# Side-chain changes in a minibinder against a Helicobacter DapH/DapD/GlmU-related protein

The site on this Helicobacter DapH/DapD/GlmU-related protein poses a problem of mixed chemistry. Its strands and loops place aromatic rings beside amides, charges and backbone groups, so a binder must cover nonpolar surface while compensating polar groups for the water they lose. All structures and effects described here are predicted, and none rests on a binding measurement.

Target sequence: MGENVFIFENVVLQPFVKIGDNVSILPASIVCHDSYIGDHCFVASGVCINGFVEVRSNCFLGAGSIIKNGVCLGEKSLIGAGCCILKDTNTGSVYRSSDAIRLSKNSWDINL

Starting binder sequence: SYEKRLAKRLLKVVKQFYRILNIPEDEKMEEIARKMLRSIKNDDDDELEEVAKGFGKEAGNGLVEFVRVVRERYKRAQ

Structure prediction before any mutation:
């Protein structure tokens, strides 16, 4: 584990995780086995970094985002809150999730 | 002291956001860190919300969340 690392409450670090310098991991995030978090990364709350993920330096992972196993996030990737990243990202990529869509019917009128 | 160590760590976090957003380091970093520290000590988000706007929606929200979590630790240390 590197220097100047903030690991907050209820963070799970599975086996063989490596963390660089100047990393913040906010509460309730999980970093699954064999994943790497590079220097200067910010991981917001409730993020799920699956197994064998490489988060390169200077990435921002927004709250509630999910990184699929085996993905490599290129340096300076900015992952917005709630994003689900299924493939490698290019250096400097920016991702943003869509807002929830409110349907016109109320829940008691919808046939499930 | 705890407060002095916290102030140094806050400045490093400001530098972290500058690096992520590709903002050249400037003299405002120390002012931003001081505003974050005041927000923590005074349990007040007014200055913090203004600072966060300067970092854009996603990173700004992350900064606010970071400060609020650190504030709870600070309160427990008192």

The binder meets the site with helices 1 and 4. Each variant is compared with the parent sequence, meaning the best design up to that point.

## R9A and E65G

Binder R9, in helix 1, rests on target F6. Binder E65, in helix 4, touches target L26 and hydrogen-bonds to S45. Following R9A and E65G, the binder is predicted to bind about as tightly as the parent sequence, which is retained. A9 and G65 only graze target F6 and L26, respectively, suggesting that neither original side chain is essential in this background.

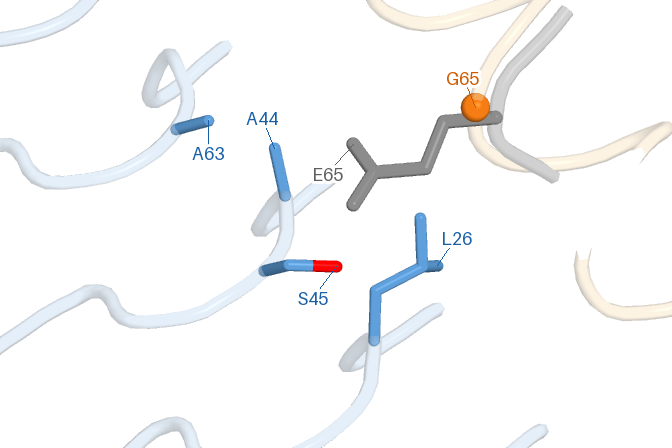
E65G beside target L26, A44, S45 and A63, with the old side chain gray, the new residue orange and the target blue. The close-ups each come from a single predicted structure, whose polar contacts are dashed; the description keeps to bonds found in a majority of the models.

## K12N and V69A

Binder K12, in helix 1, lies against target N4, and V69, in helix 4, against target F8 and P27. The binder bearing K12N and V69A outperforms the parent sequence in prediction, and both changes carry forward. A69 keeps both partners, while N12 nearly withdraws from target N4. These contacts do not explain the gain.

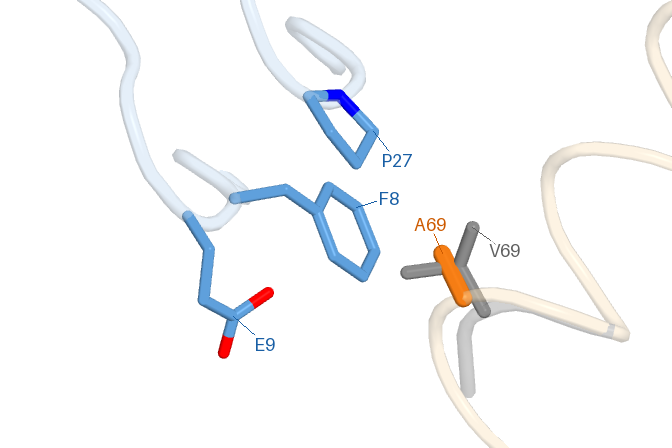
V69A beside target F8, E9 and P27.

## G62L and E65H

In helix 4, binder G62 skims target L26, F42 and F60, and E65 hydrogen-bonds to target S45. When G62L and E65H enter the binder, predicted affinity falls sharply, and the parent sequence stands. No reliable binding arrangement emerges. Leucine may crowd a spot where glycine lets the helix approach closely, although histidine could also contribute.

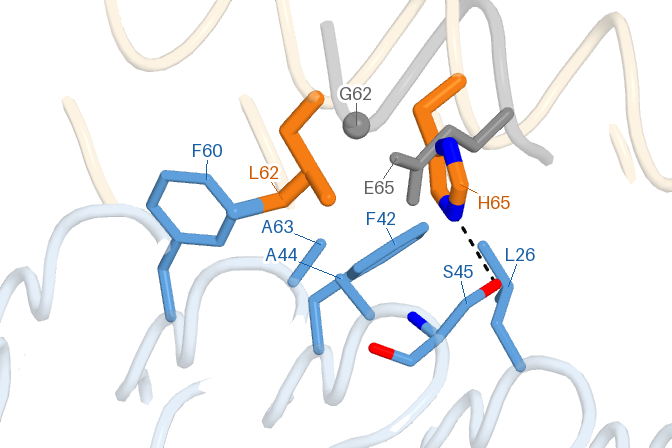
G62L and E65H with target L26, F42, A44, S45, F60 and A63.

## R9I and E65K

Binder R9 contacts target F6, and E65 bonds to target S45. In modelled binding, the R9I and E65K variant is severely impaired and is discarded. I9 still meets target F6, but K65 makes no hydrogen bond, and binder V13 and F66 both leave target F6. Since removing these side chains is tolerated earlier, the replacements probably disturb neighboring packing.

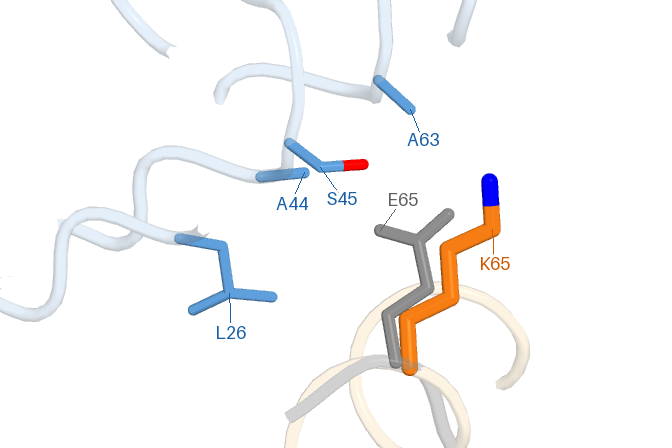
E65K near target L26, A44, S45 and A63.

## Q16M and A59I

Binder Q16, in helix 1, hydrogen-bonds to the backbone of target N22 and C41 and touches H40 and F42. Binder A59, in helix 4, scarcely reaches target F60. Following Q16M and A59I, the binder is expected to bind far more tightly, and it becomes the parent sequence.

M16 gives up the hydrogen bonds but stays against both rings, and I59 reaches target F60. Binder R9 gains packing and hydrogen bonds with target N4, while A69 leaves target P27. Nonpolar cover for the aromatic patch plausibly helps, but neither change can be credited alone.

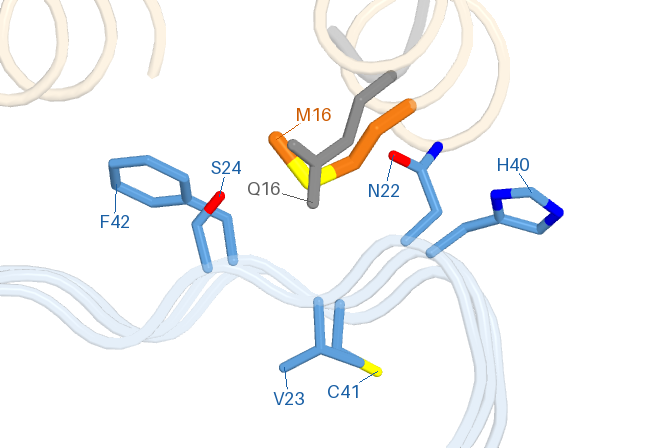
Q16M among target N22, V23, S24, H40, C41 and F42.

## N22D and I59P

Binder N22, in a loop, hydrogen-bonds to target K76, and I59 rests on target F60. The binder bearing N22D and I59P is predicted to outperform the parent sequence, and both changes are kept. D22 forms a salt bridge with target K76, whereas P59 only brushes target F60 and L78. The charge pair may outweigh the reduced packing, or proline may help position the helix.

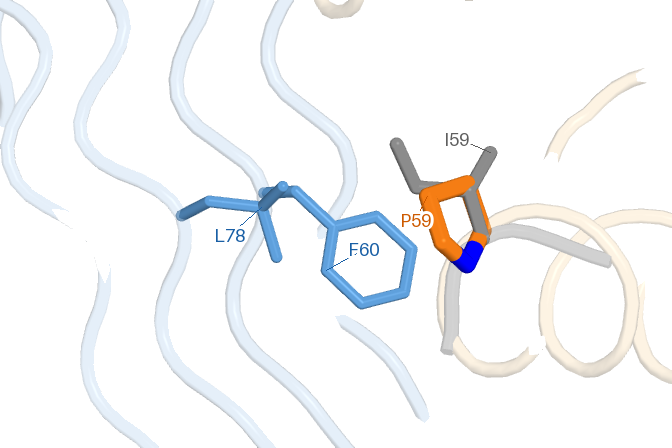
I59P beside target F60 and L78.

## E58D and V70A

In helix 4, binder E58 lies on target G80 and bonds to the A81 backbone, while binder V70 covers target F6 and F8. With E58D and V70A, computed affinity falls, so neither is kept. D58 preserves the glutamate's contacts and adds target F60, and binder A69 regains target P27, but A70 loses target F6. Thinner cover of that ring is one possible cost, and the shorter reach of aspartate another.

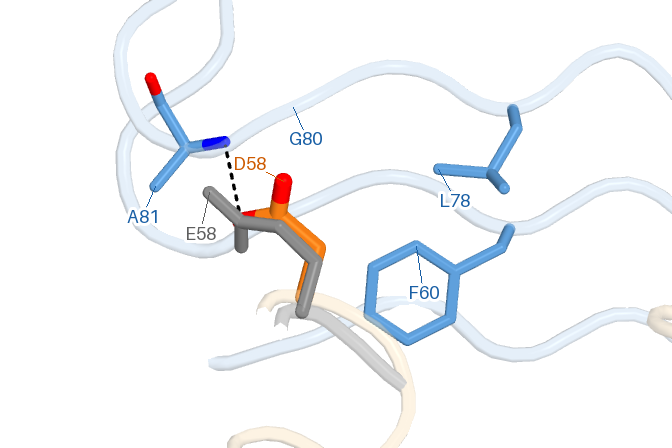
E58D with target F60, L78, G80 and A81.

## M16T and G62L

Binder M16 spans target H40, C41 and F42, and G62 skims target L26, F42 and F60. Predicted binding of the M16T and G62L variant is greatly impaired, and it is set aside. T16 bonds to target N22 but keeps only H40 of its former partners, and L62 meets target F60. Among other shifts, binder V13 leaves target F6 and R19 trades its bond to target N58 for one to H40, suggesting displaced helices.

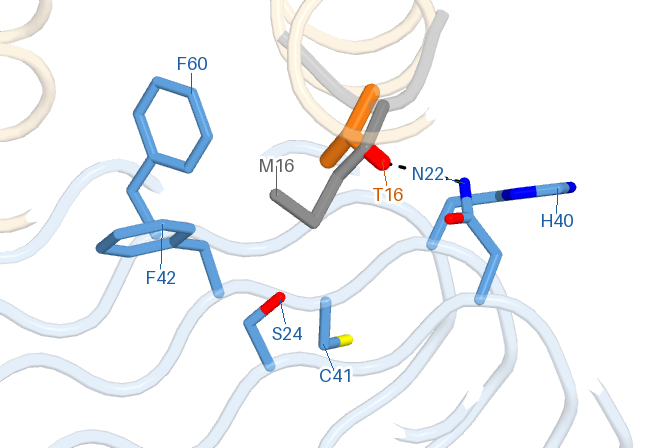
M16T among target N22, S24, H40, C41, F42 and F60.

## N12L and M16A

The backbone of binder N12 bonds to target N22, and M16 covers target H40, C41 and F42. Following N12L and M16A, the binder is predicted to bind about as tightly as the parent sequence, which remains in place. L12 keeps the bond and adds contact with target N4, while A16 touches only target H40. Leucine may offset the lost packing, or methionine's length may matter little.

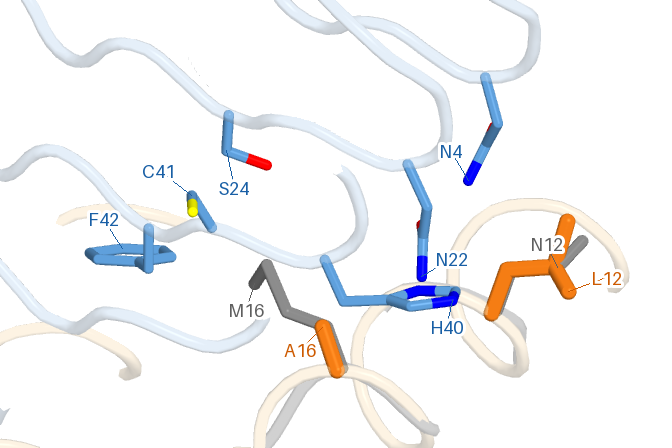
N12L and M16A with target N4, N22, S24, H40, C41 and F42.

## R9K and R19N

Binder R9 contacts target N4 and F6 and hydrogen-bonds to N4 and the V5 backbone. Further along helix 1, binder R19 touches target H40 and bonds to N58. The binder bearing R9K and R19N greatly underperforms the parent sequence in prediction and is dropped. K9 keeps its packing and backbone bond but loses the side-chain bonds, N19 makes only glancing contact, and binder V13 leaves target F6. Arginine's reach and multiple hydrogen-bond donors probably matter at one or both positions in this background.

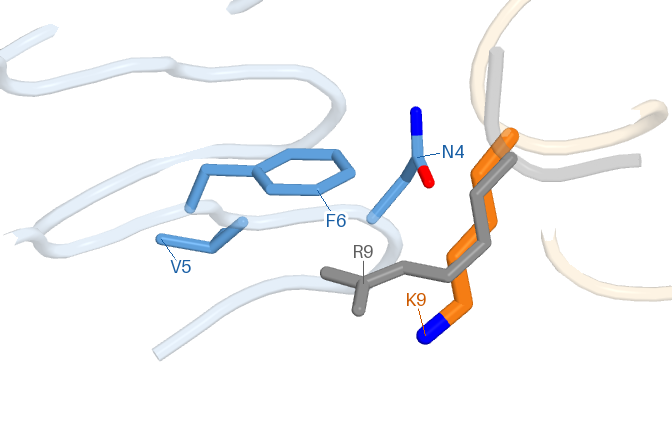
R9K beside target N4, V5 and F6.

## M16T and I20T

In helix 1, binder M16 covers target H40, C41 and F42, and I20 covers target N58, C59 and F60. When M16T and I20T are introduced, predicted affinity falls, and the parent sequence stands. T16 touches only target H40, T20 bonds to the target N58 backbone, and binder R19 loses its bond to N58. The new polar contact apparently cannot repay the lost packing.

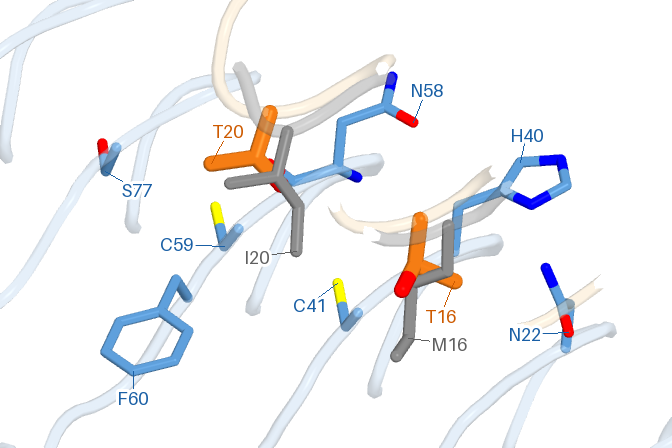
M16T and I20T with target N22, H40, C41, N58, C59, F60 and S77.

## E58R and E65K

Binder E58 engages target G80 and A81, while E65 now only skirts target L26, A44 and S45. In computed binding, the E58R and E65K variant is impaired, and it is not adopted. R58 loses the backbone bond and lies against target R96, where like charges probably repel. K65 hardly reaches target L26, and binder F66 loses contact with that residue.

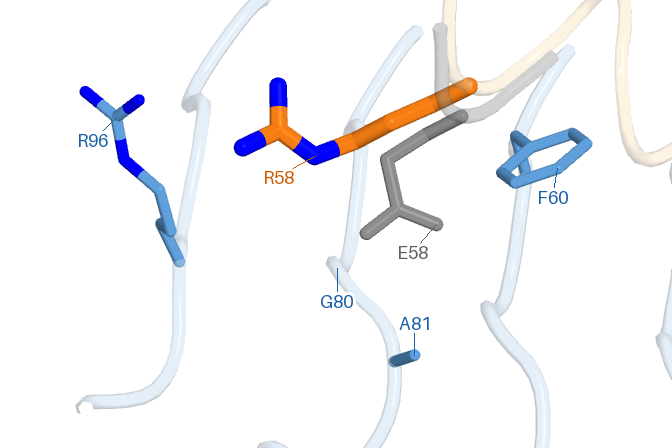
E58R with target F60, G80, A81 and R96.

## R9Y and M16I

Binder R9 engages target N4, V5 and F6, and M16 spans target H40, C41 and F42. Following R9Y and M16I, the binder is expected to bind far less tightly, so neither change is kept. Y9 retains only target F6, I16 shifts to target N22, and binder V13 and F66 both leave target F6. Lost hydrogen bonds and a poorly fitting β-branched side chain may together unsettle the interface.

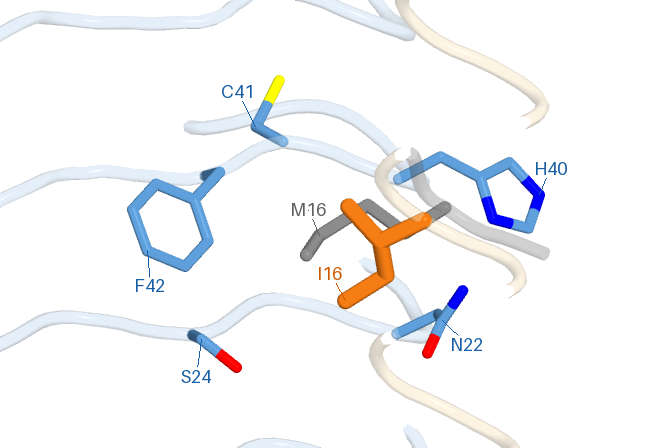
M16I among target N22, S24, H40, C41 and F42.

## F17H and E58I

Binder F17, in helix 1, rests on target F42, and E58 engages target G80 and A81. The binder bearing F17H and E58I is predicted to fall far short of the parent sequence and is discarded. It cannot be placed on the target with confidence, so its contacts are unknown. Histidine's greater polarity and the absence of a hydrogen-bonding group on isoleucine's side chain are both plausible causes.

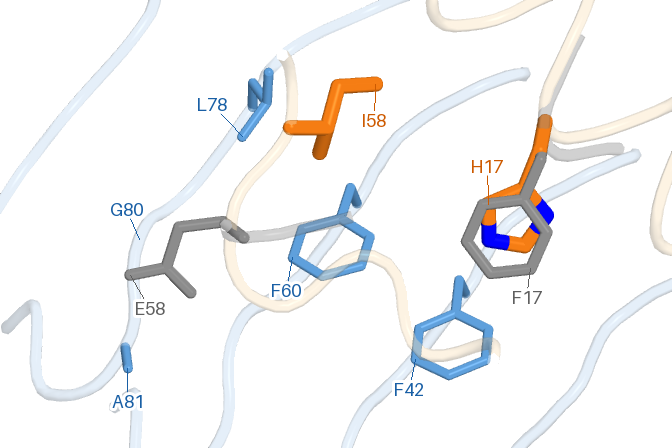
F17H and E58I laid onto the parent sequence's pose, with target F42, F60, L78, G80 and A81.

## N12R and F66L

Binder N12 bonds through its backbone to target N22, and F66, in helix 4, nestles among target F6, F8, S24, L26 and F42. With N12R and F66L, modelled affinity falls steeply, and the parent sequence is retained. R12 keeps the bond and adds target N4, but L66 reaches only target L26 and F42. Leucine seems too small to bridge this aromatic cluster.

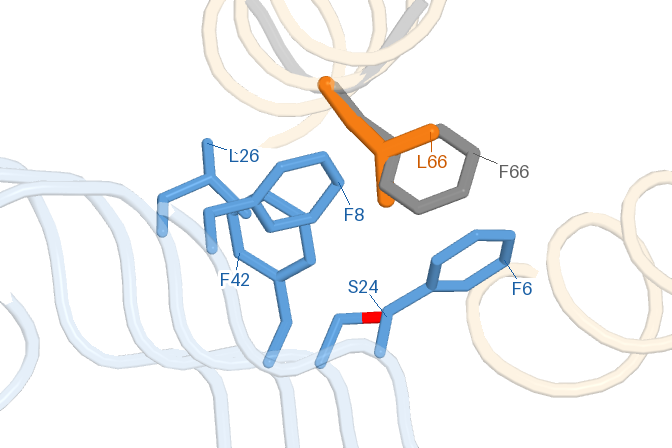
F66L among target F6, F8, S24, L26 and F42.

## F66L and R73H

Binder F66 occupies the same cluster. Binder R73, also in helix 4, lies on target F8, bonds to the I7 backbone and forms a salt bridge with E9. Predicted binding of the F66L and R73H variant is severely impaired, and it is not adopted. L66 again keeps only target L26 and F42. H73 touches target F8 and hydrogen-bonds to E9, without the salt bridge or backbone bond, and binder R9 loses target N4. The repeated drop points to F66L, although no variant isolates it.

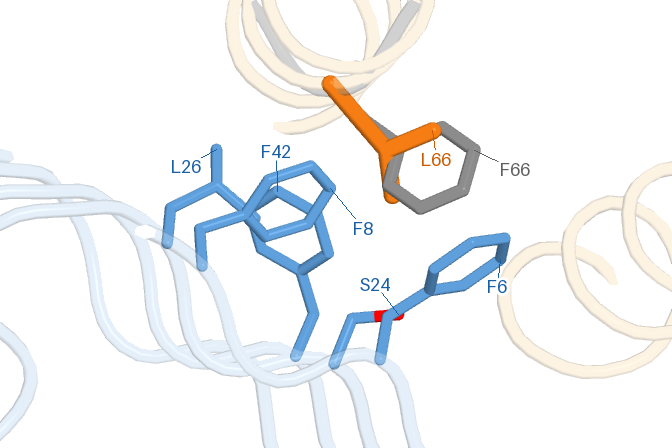
F66L with target F6, F8, S24, L26 and F42.

## R19Q and E58Q

Binder R19 touches target H40 and bonds to N58, while binder E58 engages target G80 and A81. Following R19Q and E58Q, the binder is predicted to bind less tightly, and the parent sequence stands. Q19 keeps target H40 but loses the N58 bond, whereas Q58 preserves both contacts without the charge. Either the missing bond or weaker electrostatic attraction could account for the decline.

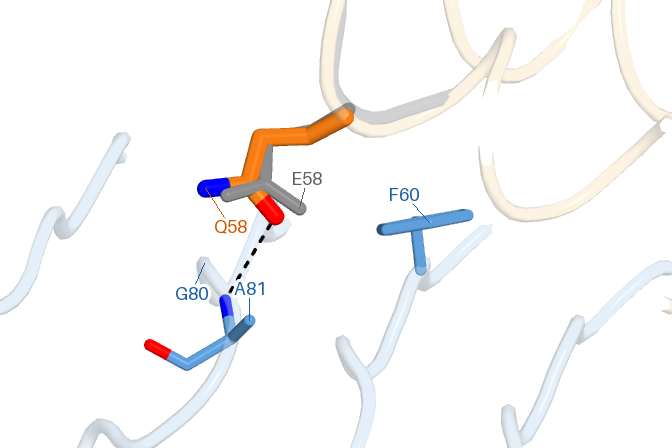
E58Q beside target F60, G80 and A81.

## The resulting design and what the target favors

The best design carries K12N, Q16M, N22D, A59P and V69A. It is predicted to bind far better than the starting binder, with a confidently modelled interface.

Final binder sequence: SYEKRLAKRLLNVVKMFYRILDIPEDEKMEEIARKMLRSIKNDDDDELEEVAKGFGKEPGNGLVEFVRAVRERYKRAQ

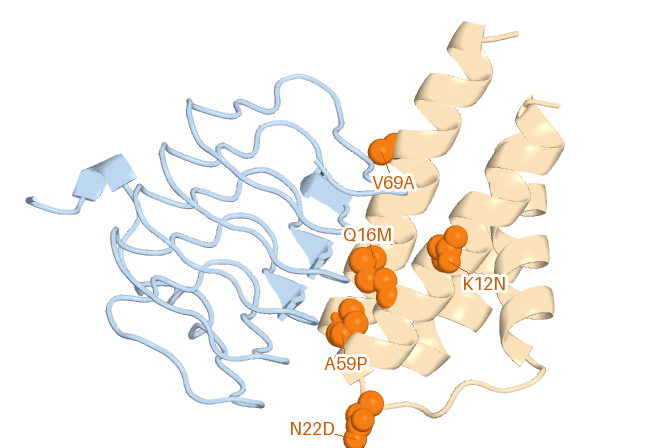
The whole final complex, with the target pale blue, the binder pale orange and side chains that differ from the start as orange spheres.

The predictions favor a nonpolar center, with binder F66 bridging target F6, F8, L26 and F42. Hydrophobic side chains surround it: V13 and V70 on target F6, F17 and M16 on target F42, and I20 on target F60. Alanine suffices at binder position 69, and at 16 when paired with L12.

At the rim, they favor charged side chains that reach specific partners. Binder R9 meets target N4 and V5, R19 meets target N58, and R73 meets target I7 and E9. Acidic D22 pairs with target K76, and E58 bonds to the target A81 backbone.

They disfavor binder variants with bulk at 62, a smaller aliphatic residue at 66, β-branching at 16, polar residues at 17 or 20, lysine or histidine at 65, or a replacement for glutamate at 58. Because every variant combines two changes, each of these single-position preferences remains an inference.